A phenylalanine on a loop, flanked by an aspartate and a leucine, marks one side of this binding site on a DUF4258 domain-containing protein from Acetobacterium. The rest of the site takes in helical arginines, several strand residues and loops near the end of the chain.

The target sequence: MKIEDLRGLYEKDVVFFTQHVIERCKQRNIRPKHIRIAVMSGSIIEDYPDDFLTPSCLILGYIAPDTPLHIVIASNGESAKIVTAYYPDPDKWMSDMKTRKEFEQ

The binder is a nanobody, which starts as: QVQLQESGGGLVQAGGSLRLSCAASGYIDDVYVGGWYRQAPGKEREFVAAINLEGSTNYADSVKGRFTISRDNAKNTVYLQMNSLKPEDTAVYYCAAYIVTRTYVDLYWGQGTQVTVSS

Structure prediction before any mutation:
């Protein structure tokens, strides 16, 4: 999946939140505008091409120069759903906020 | 620390039923997608069934109509009801799940549970 295709879905107004993501974002102080900023200026850092998944990916974007946001988004090419959004934990991610840390090796 | 644990495997005669469970433990927000793969001796691991957070399901053709996947979000548990079992269903069944936490998403695998279907 390509970031330009997801940005195109935003332009067509076919990017939707699930009920779970609405509640999670409220708890985390993440507004829909933050998610749009991260997608419009960010990049896909992982793809999730499983046999049992709607194609989905992890996006890294910055909502301010020092404020990274991670977004999981799923798309069938015609519309997209925001699965979750969170502020990445520096204990789980390297300083680039896109490389996973390994704890047991 | 997130872990997946399968249970419910065993030995059953052809035509019988088994129910597998996969429980996710740790600090978890959601099991985004959970499912089952299986691997018979000398074969590659193959997809069996999956269910997403919204309840949509997908099944391998070889199990459609015989297996039913379900989930209990309160327990972070995914179930596989296996009916009309055949000797060809003999395999180690692995739970797999994409799990979302407050700061992280990843794919997790269980250790596997043996299902043996005798004729």
């Amino acid at each position: 999946m390509k970031i330009e295709d997801l940005r195109g879905l935003y332009e067509k107004d076919v990017v939707f939140f699930t009920q779970h993501v609405i509640e999670r974002c409220k708890q985390r102080n993440i507004r829909p505008k933050h998610i749009r900023i991260a997608v419009m200026s960010g990049s896909i850092i992982e793809d999730y091409p499983d046999d049992f998944l709607t194609p989905s990916c992890l996006i890294l974007g910055y909502i301010a120069p020092d404020t990274p946001l991670h977004i999981v988004i799923a798309s069938n090419g015609e519309s997209a759903k925001i699965v979750t959004a969170y502020y990445p934990d520096p204990d789980k991610w390297m300083s680039d906020m896109k490389t996973r840390k390994e704890f047991e090796q | 620390q997130v872990q997946l644990q399968e249970s419910g495997g065993g030995l059953v005669q052809a035509g019988g039923s088994l129910r597998l469970s996969c429980a996710a433990s740790g600090y978890i927000d959601d099991v985004y997608v959970g499912g089952w793969y299986r691997q018979a001796p000398g074969k590659e691991r193959e997809f069996v069934a999956a269910i997403n957070l919204e309840g949509s399901t997908n099944y391998a053709d070889s199990v459609k109509g015989r297996f039913t996947i379900s989930r209990d979000n309160a327990k972070n548990t995914v179930y596989l009801q296996m009916n009309s079992l055949k000797p060809e269903d003999t395999a180690v069944y692995y739970c797999a799940a994409y799990i979302v936490t407050r700061t992280y998403v990843d794919l997790y695998w269980g250790q596997g549970t043996q299902v043996t279907v005798s004729s």

Each step ranks a variant against the working design, the best one so far. All structures and outcomes are a model's predictions, plausible but untested by experiment. Residues are numbered sequentially along each chain, not by an antibody scheme.

## Step 1: D106G

Binder Asp106, in CDR3, forms a salt bridge with target Arg100. What does D106G do? The substitution is predicted to be tolerated but brings no gain, so it is not kept. Glycine gives up the bridge, perhaps offset by a new backbone hydrogen bond from binder Thr103 to target Asp89.

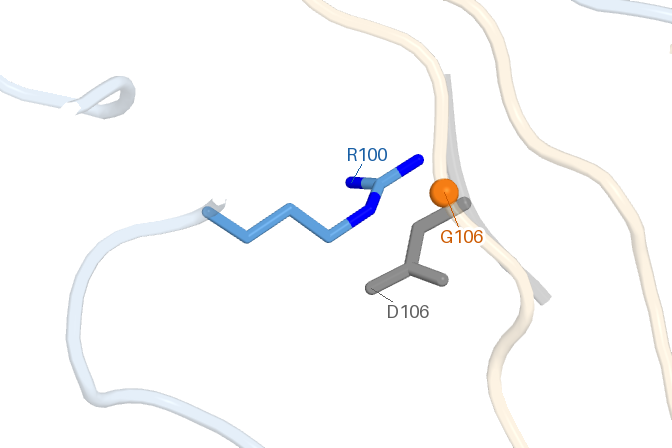
D106G beside target Arg100, with the old side chain gray, the new residue orange and the target blue. Here and below, any dashes link polar atoms that lie close in one sampled model; a bond that most other predictions lack is treated as absent in the text.

## Step 2: G35K/Y104S

Gly35 in CDR1 grazes target Phe52, while Tyr104 in CDR3 rests on target Lys92 and Trp93. How does G35K/Y104S fare? The pair is predicted to be advantageous and enters the working design. Lys35 makes a salt bridge and a backbone hydrogen bond with target Asp51, while Ser104 keeps only faint contact. The charge pair is a plausible cause, though neither substitution is tested alone.

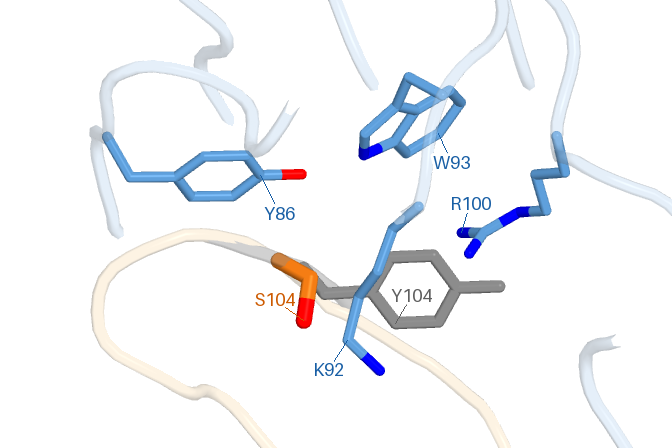
Y104S with target Tyr86, Lys92, Trp93 and Arg100.

## Step 3: R102Q

What about R102Q, where the CDR3 arginine only brushes target Arg28 and Tyr86? The predicted effect is neutral, and Arg102 stays. Glutamine is also polar and sits just as loosely, which may be why little changes.

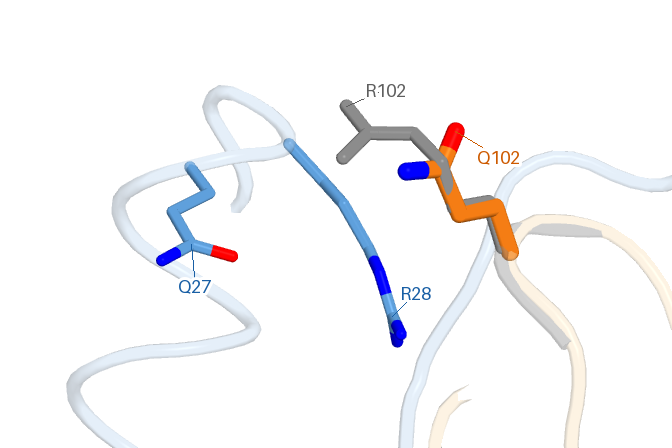
R102Q near target Gln27 and Arg28.

## Step 4: E54L

Glu54 in CDR2 lies just within reach of target Lys81. What follows from E54L? It is predicted to be severely damaging, leaving no reliable placement for the nanobody. Even a loose attraction to the lysine may matter, and leucine cannot supply one.

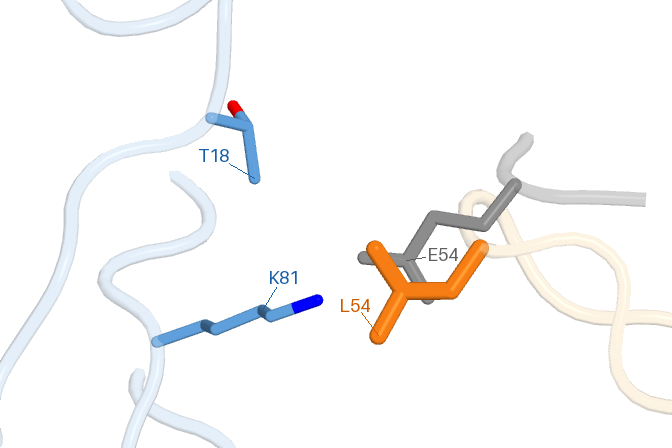
E54L with target Thr18 and Lys81.

## Step 5: T101W/S104Y

In CDR3, Thr101 skims target Arg28, and Ser104 skims target Tyr86, Lys92 and Trp93. How does T101W/S104Y compare? It comes out as highly damaging in the prediction, and the binding arrangement becomes uncertain. Two large rings may crowd the loop, but their effects cannot be separated here.

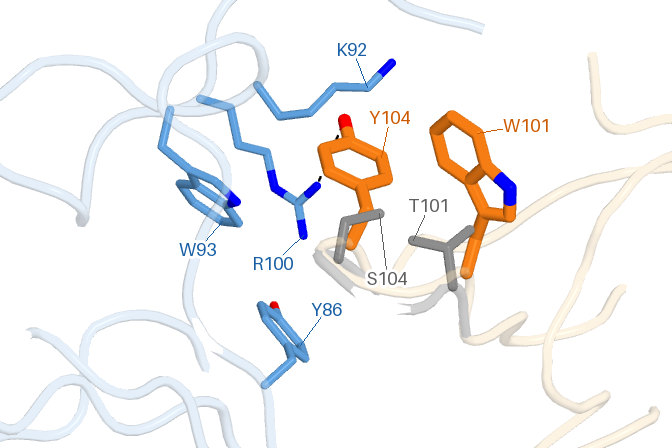
T101W/S104Y with target Tyr86, Lys92, Trp93 and Arg100.

## Step 6: T103L

Binder Thr103 leans against target Asp89. Does T103L suit that spot? The model predicts heavy damage and finds no convincing complex. A larger, purely hydrophobic side chain is probably a poor neighbour for aspartate.

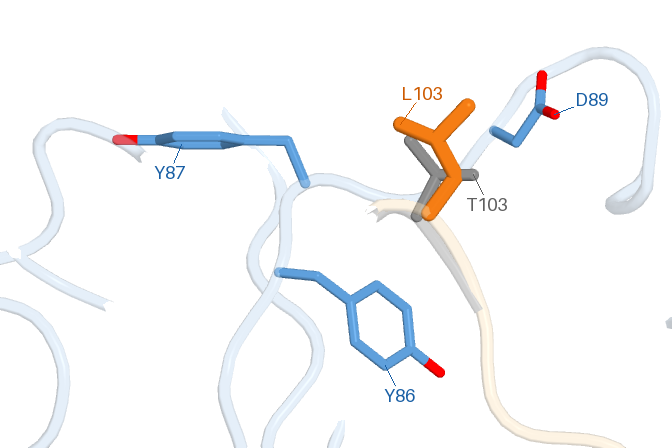
T103L with target Tyr86, Tyr87 and Asp89.

## Step 7: K35D

Binder Lys35 engages both the side chain and the backbone of target Asp51. What happens when K35D reverses its charge? The change is predicted to be very damaging, with no dependable fit remaining. An attraction has likely become a repulsion between two acids.

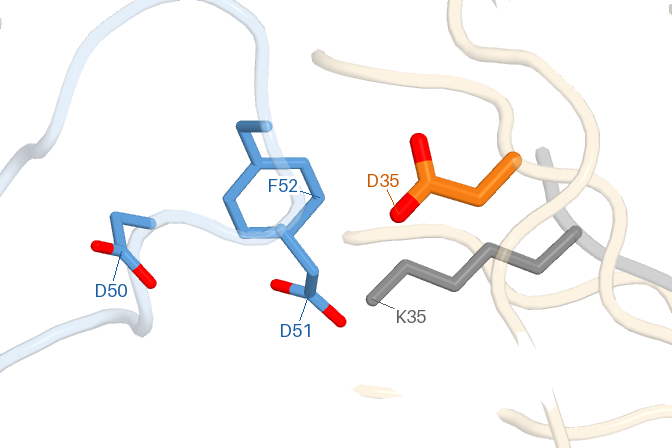
K35D beside target Asp50, Asp51 and Phe52.

## Step 8: T101Y

Binder Thr101 has only glancing contact with target Arg28, so what does T101Y do? Severe damage is predicted, and the nanobody's position is left unresolved. Both variants with a ring here fare badly, suggesting limited room.

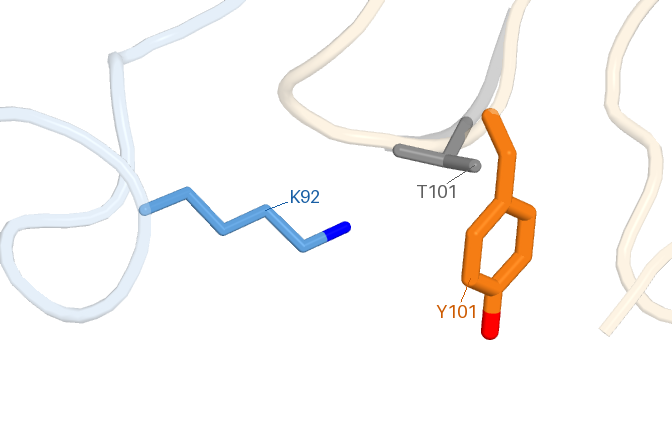
T101Y near target Lys92.

## Step 9: N58F

Asn58 in CDR2 sits at the edge of target Leu53. How does N58F rank? It is predicted to be damaging, and no trustworthy arrangement emerges. Phenylalanine looks like a natural partner for leucine, and the contacts do not explain the loss.

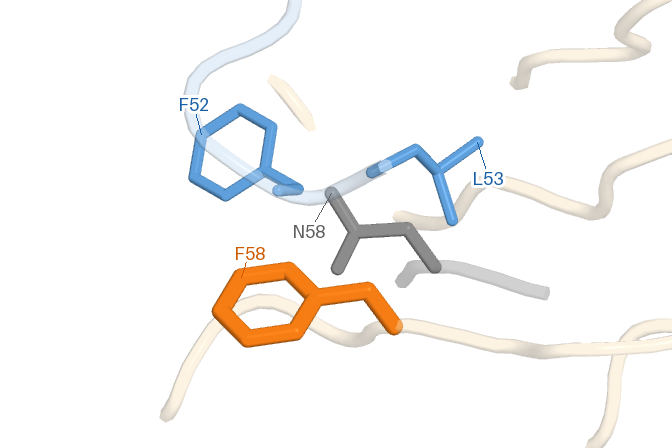
N58F with target Phe52 and Leu53.

## Step 10: V33I

Val33 in CDR1 presses against target Phe52. What does the extra carbon of V33I bring? The prediction is that it is damaging. Ile33 only grazes target Leu53, and the binder loses hydrogen bonds to the backbone of target Asp51 and Phe52. The added bulk seems to disturb the fit against this loop.

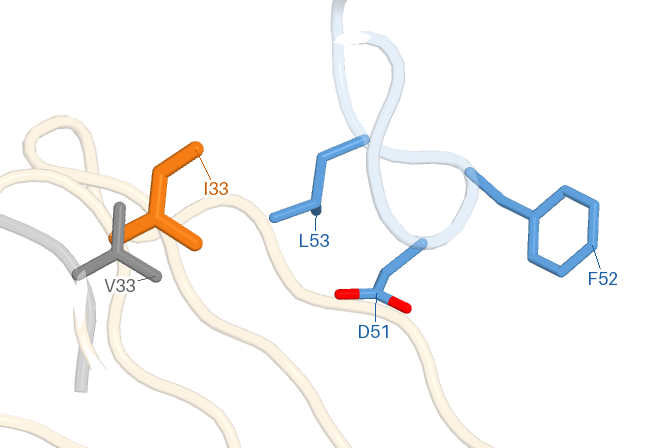
V33I beside target Asp51, Phe52 and Leu53.

## Step 11: D29S

Asp29 in CDR1 forms salt bridges with target Arg24 and Arg28. What is the effect of D29S? It is predicted to be strongly damaging, and the model cannot settle on a complex. Serine is polar but lacks the charge that these arginines appear to need.

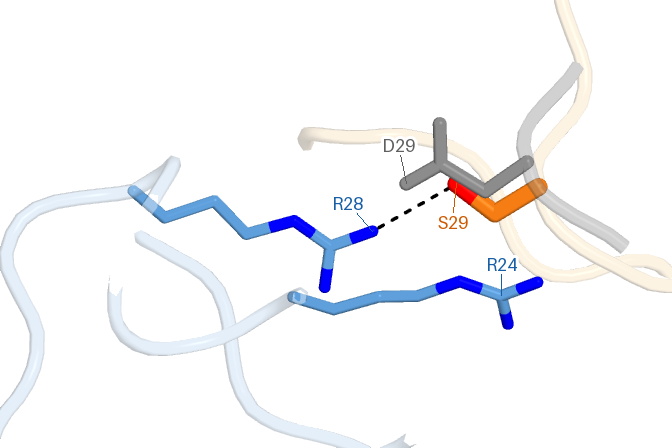
D29S with target Arg24 and Arg28.

## Step 12: D30L

Binder Asp30 hydrogen-bonds to target His20 and pairs with target Arg24. Where does D30L land? Far below the working design: it is predicted to be very damaging, with no clear binding geometry. Leucine can make neither polar interaction, which is the likely cost.

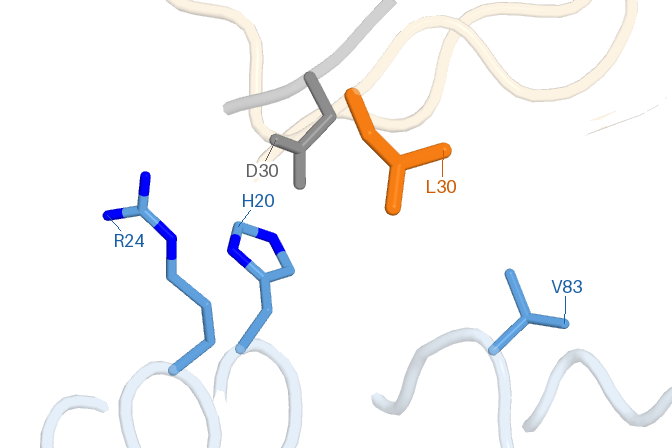
D30L with target His20, Arg24 and Val83.

## Step 13: V100D

Val100 in CDR3 rests against target Thr84. How does V100D do? It is predicted to be highly advantageous and is carried forward. Asp100 hydrogen-bonds to that threonine and forms a salt bridge with target Arg28, apparently satisfying polar groups that valine cannot. Binder Thr101 and Ser104 also gain hydrogen bonds, to target Lys92 and Trp93 respectively.

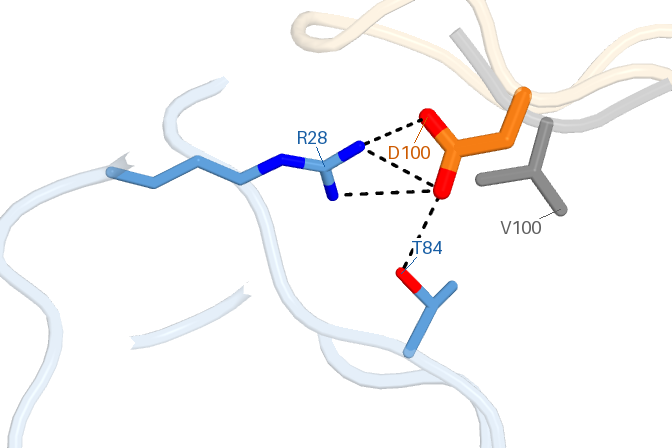
V100D with target Arg28 and Thr84.

## Step 14: R102L

Binder Arg102 now lies against target Arg28, putting like charges close together. What does R102L change? It is predicted to be damaging, although leucine keeps the contact and removes the repulsion. The contacts offer no clear reason, but the earlier tolerance of glutamine suggests a preference for polar side chains.

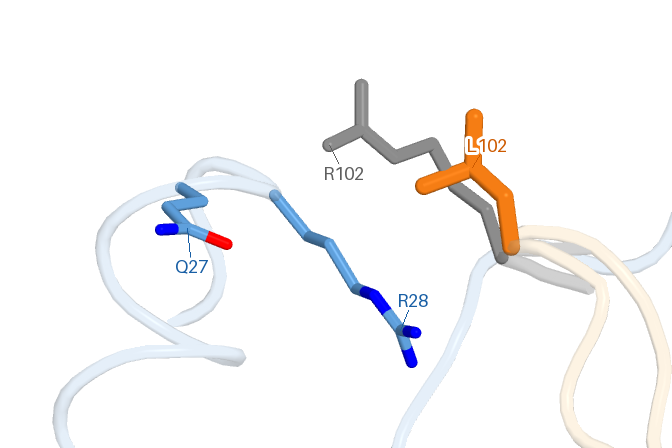
R102L near target Gln27 and Arg28.

## Step 15: A50Y

Ala50 in CDR2 lightly touches target Leu53. What comes of A50Y? The substitution is predicted to be severely damaging, and the nanobody can no longer be placed reliably. Tyrosine probably takes up space that the target loop needs.

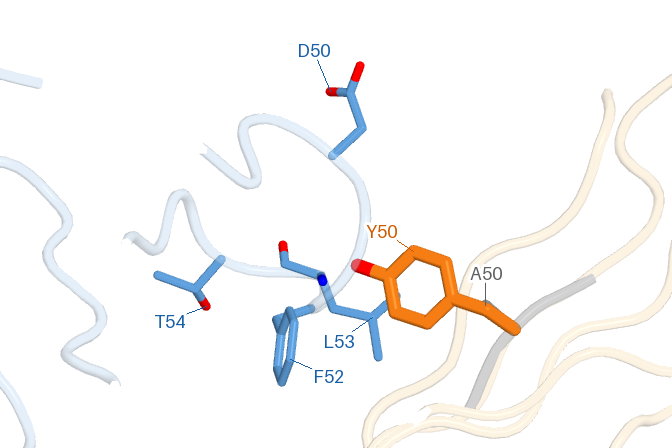
A50Y laid onto the earlier design's pose, with target Asp50, Phe52, Leu53 and Thr54.

## Step 16: Y32L

Tyr32 in CDR1 lies on target Val83 and Thr84, hydrogen-bonding to the latter. How does Y32L compare? A large advantage is predicted, and leucine joins the working design. Leu32 loses the hydrogen bond but nestles against target Phe52 and Val83, a hydrophobic pair that likely suits a smaller, nonpolar side chain. Binder Glu54 also gains contact with target Thr18.

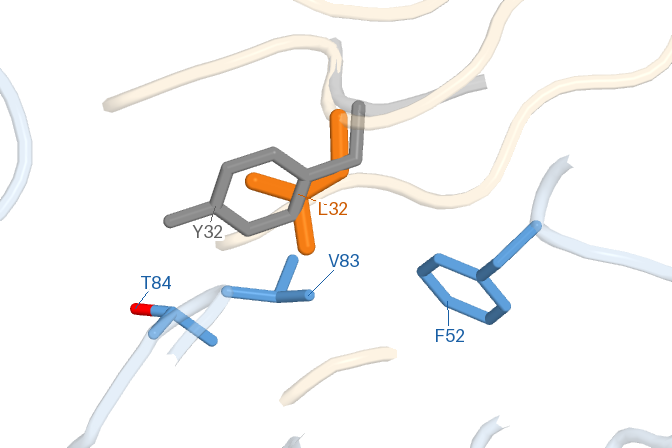
Y32L with target Phe52, Val83 and Thr84.

## Step 17: T57I/Y98N

Binder Thr57 brushes target Leu53, while binder Tyr98 rests on target Asp51 and Phe52 and hydrogen-bonds to the aspartate. What does T57I/Y98N do? The pair is predicted to be tolerated, without displacing the working design. Ile57 stays peripheral, and Asn98 preserves the hydrogen bond and the phenylalanine contact, which may be enough.

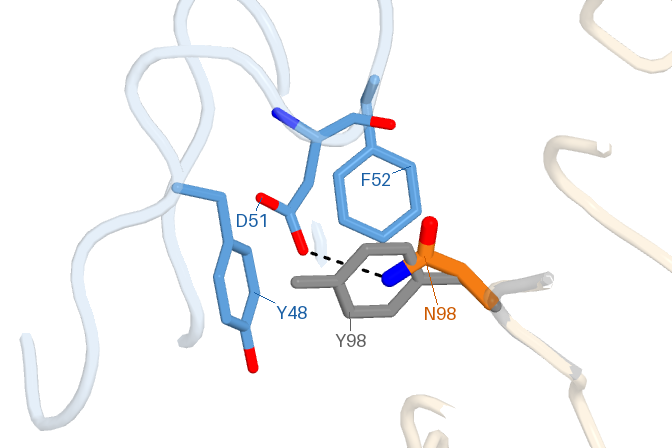
Y98N with target Tyr48, Asp51 and Phe52.

## Step 18: V33L

Binder Val33 still sits against target Phe52. How does V33L fare? It is predicted to be damaging. Leu33 reaches target Asp51, Phe52 and Leu53, but binder Ala50 and Asn58 lose their hold on that target leucine. As with isoleucine, extra volume seems to unsettle neighbouring contacts.

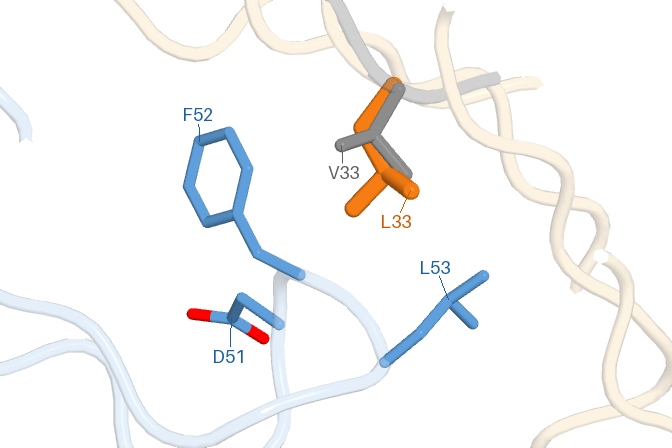
V33L beside target Asp51, Phe52 and Leu53.

## What this target wants

The best design carries Y32L/G35K/V100D/Y104S. It ranks far above the start, and its interface is predicted with confidence.

Its sequence: QVQLQESGGGLVQAGGSLRLSCAASGYIDDVLVGKWYRQAPGKEREFVAAINLEGSTNYADSVKGRFTISRDNAKNTVYLQMNSLKPEDTAVYYCAAYIDTRTSVDLYWGQGTQVTVSS

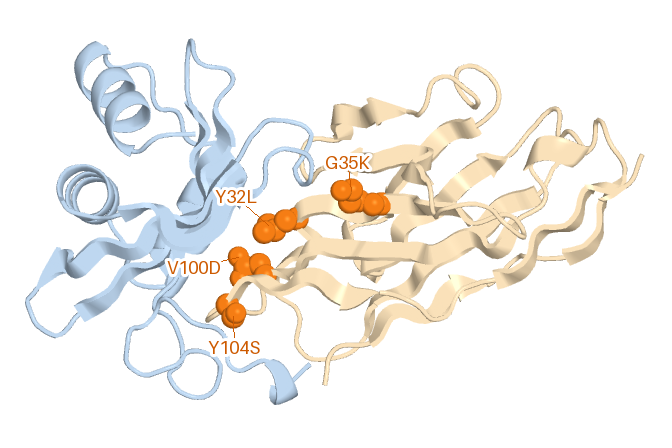
The final complex, with the target pale blue, the binder pale orange and side chains that differ from the start as orange spheres.

The predictions favor complementary charges. Aspartates at binder positions 29, 30 and 100 meet target Arg24 and Arg28, binder Glu54 pairs with target Lys81, and binder Lys35 answers target Asp51. Around target Phe52 and Leu53, they favor modestly sized hydrophobic side chains on the binder: leucine at 32, valine at 33 and alanine at 50.

In CDR3, the model prefers threonine at 101 and 103 and a polar residue at 102, with some latitude at 98 and 106. It argues against removing the binder's acids at 29, 30 or 54, reversing the charge at 35, or adding bulk at 33, 50, 58, 101 or 103, even where the existing contact looks slight.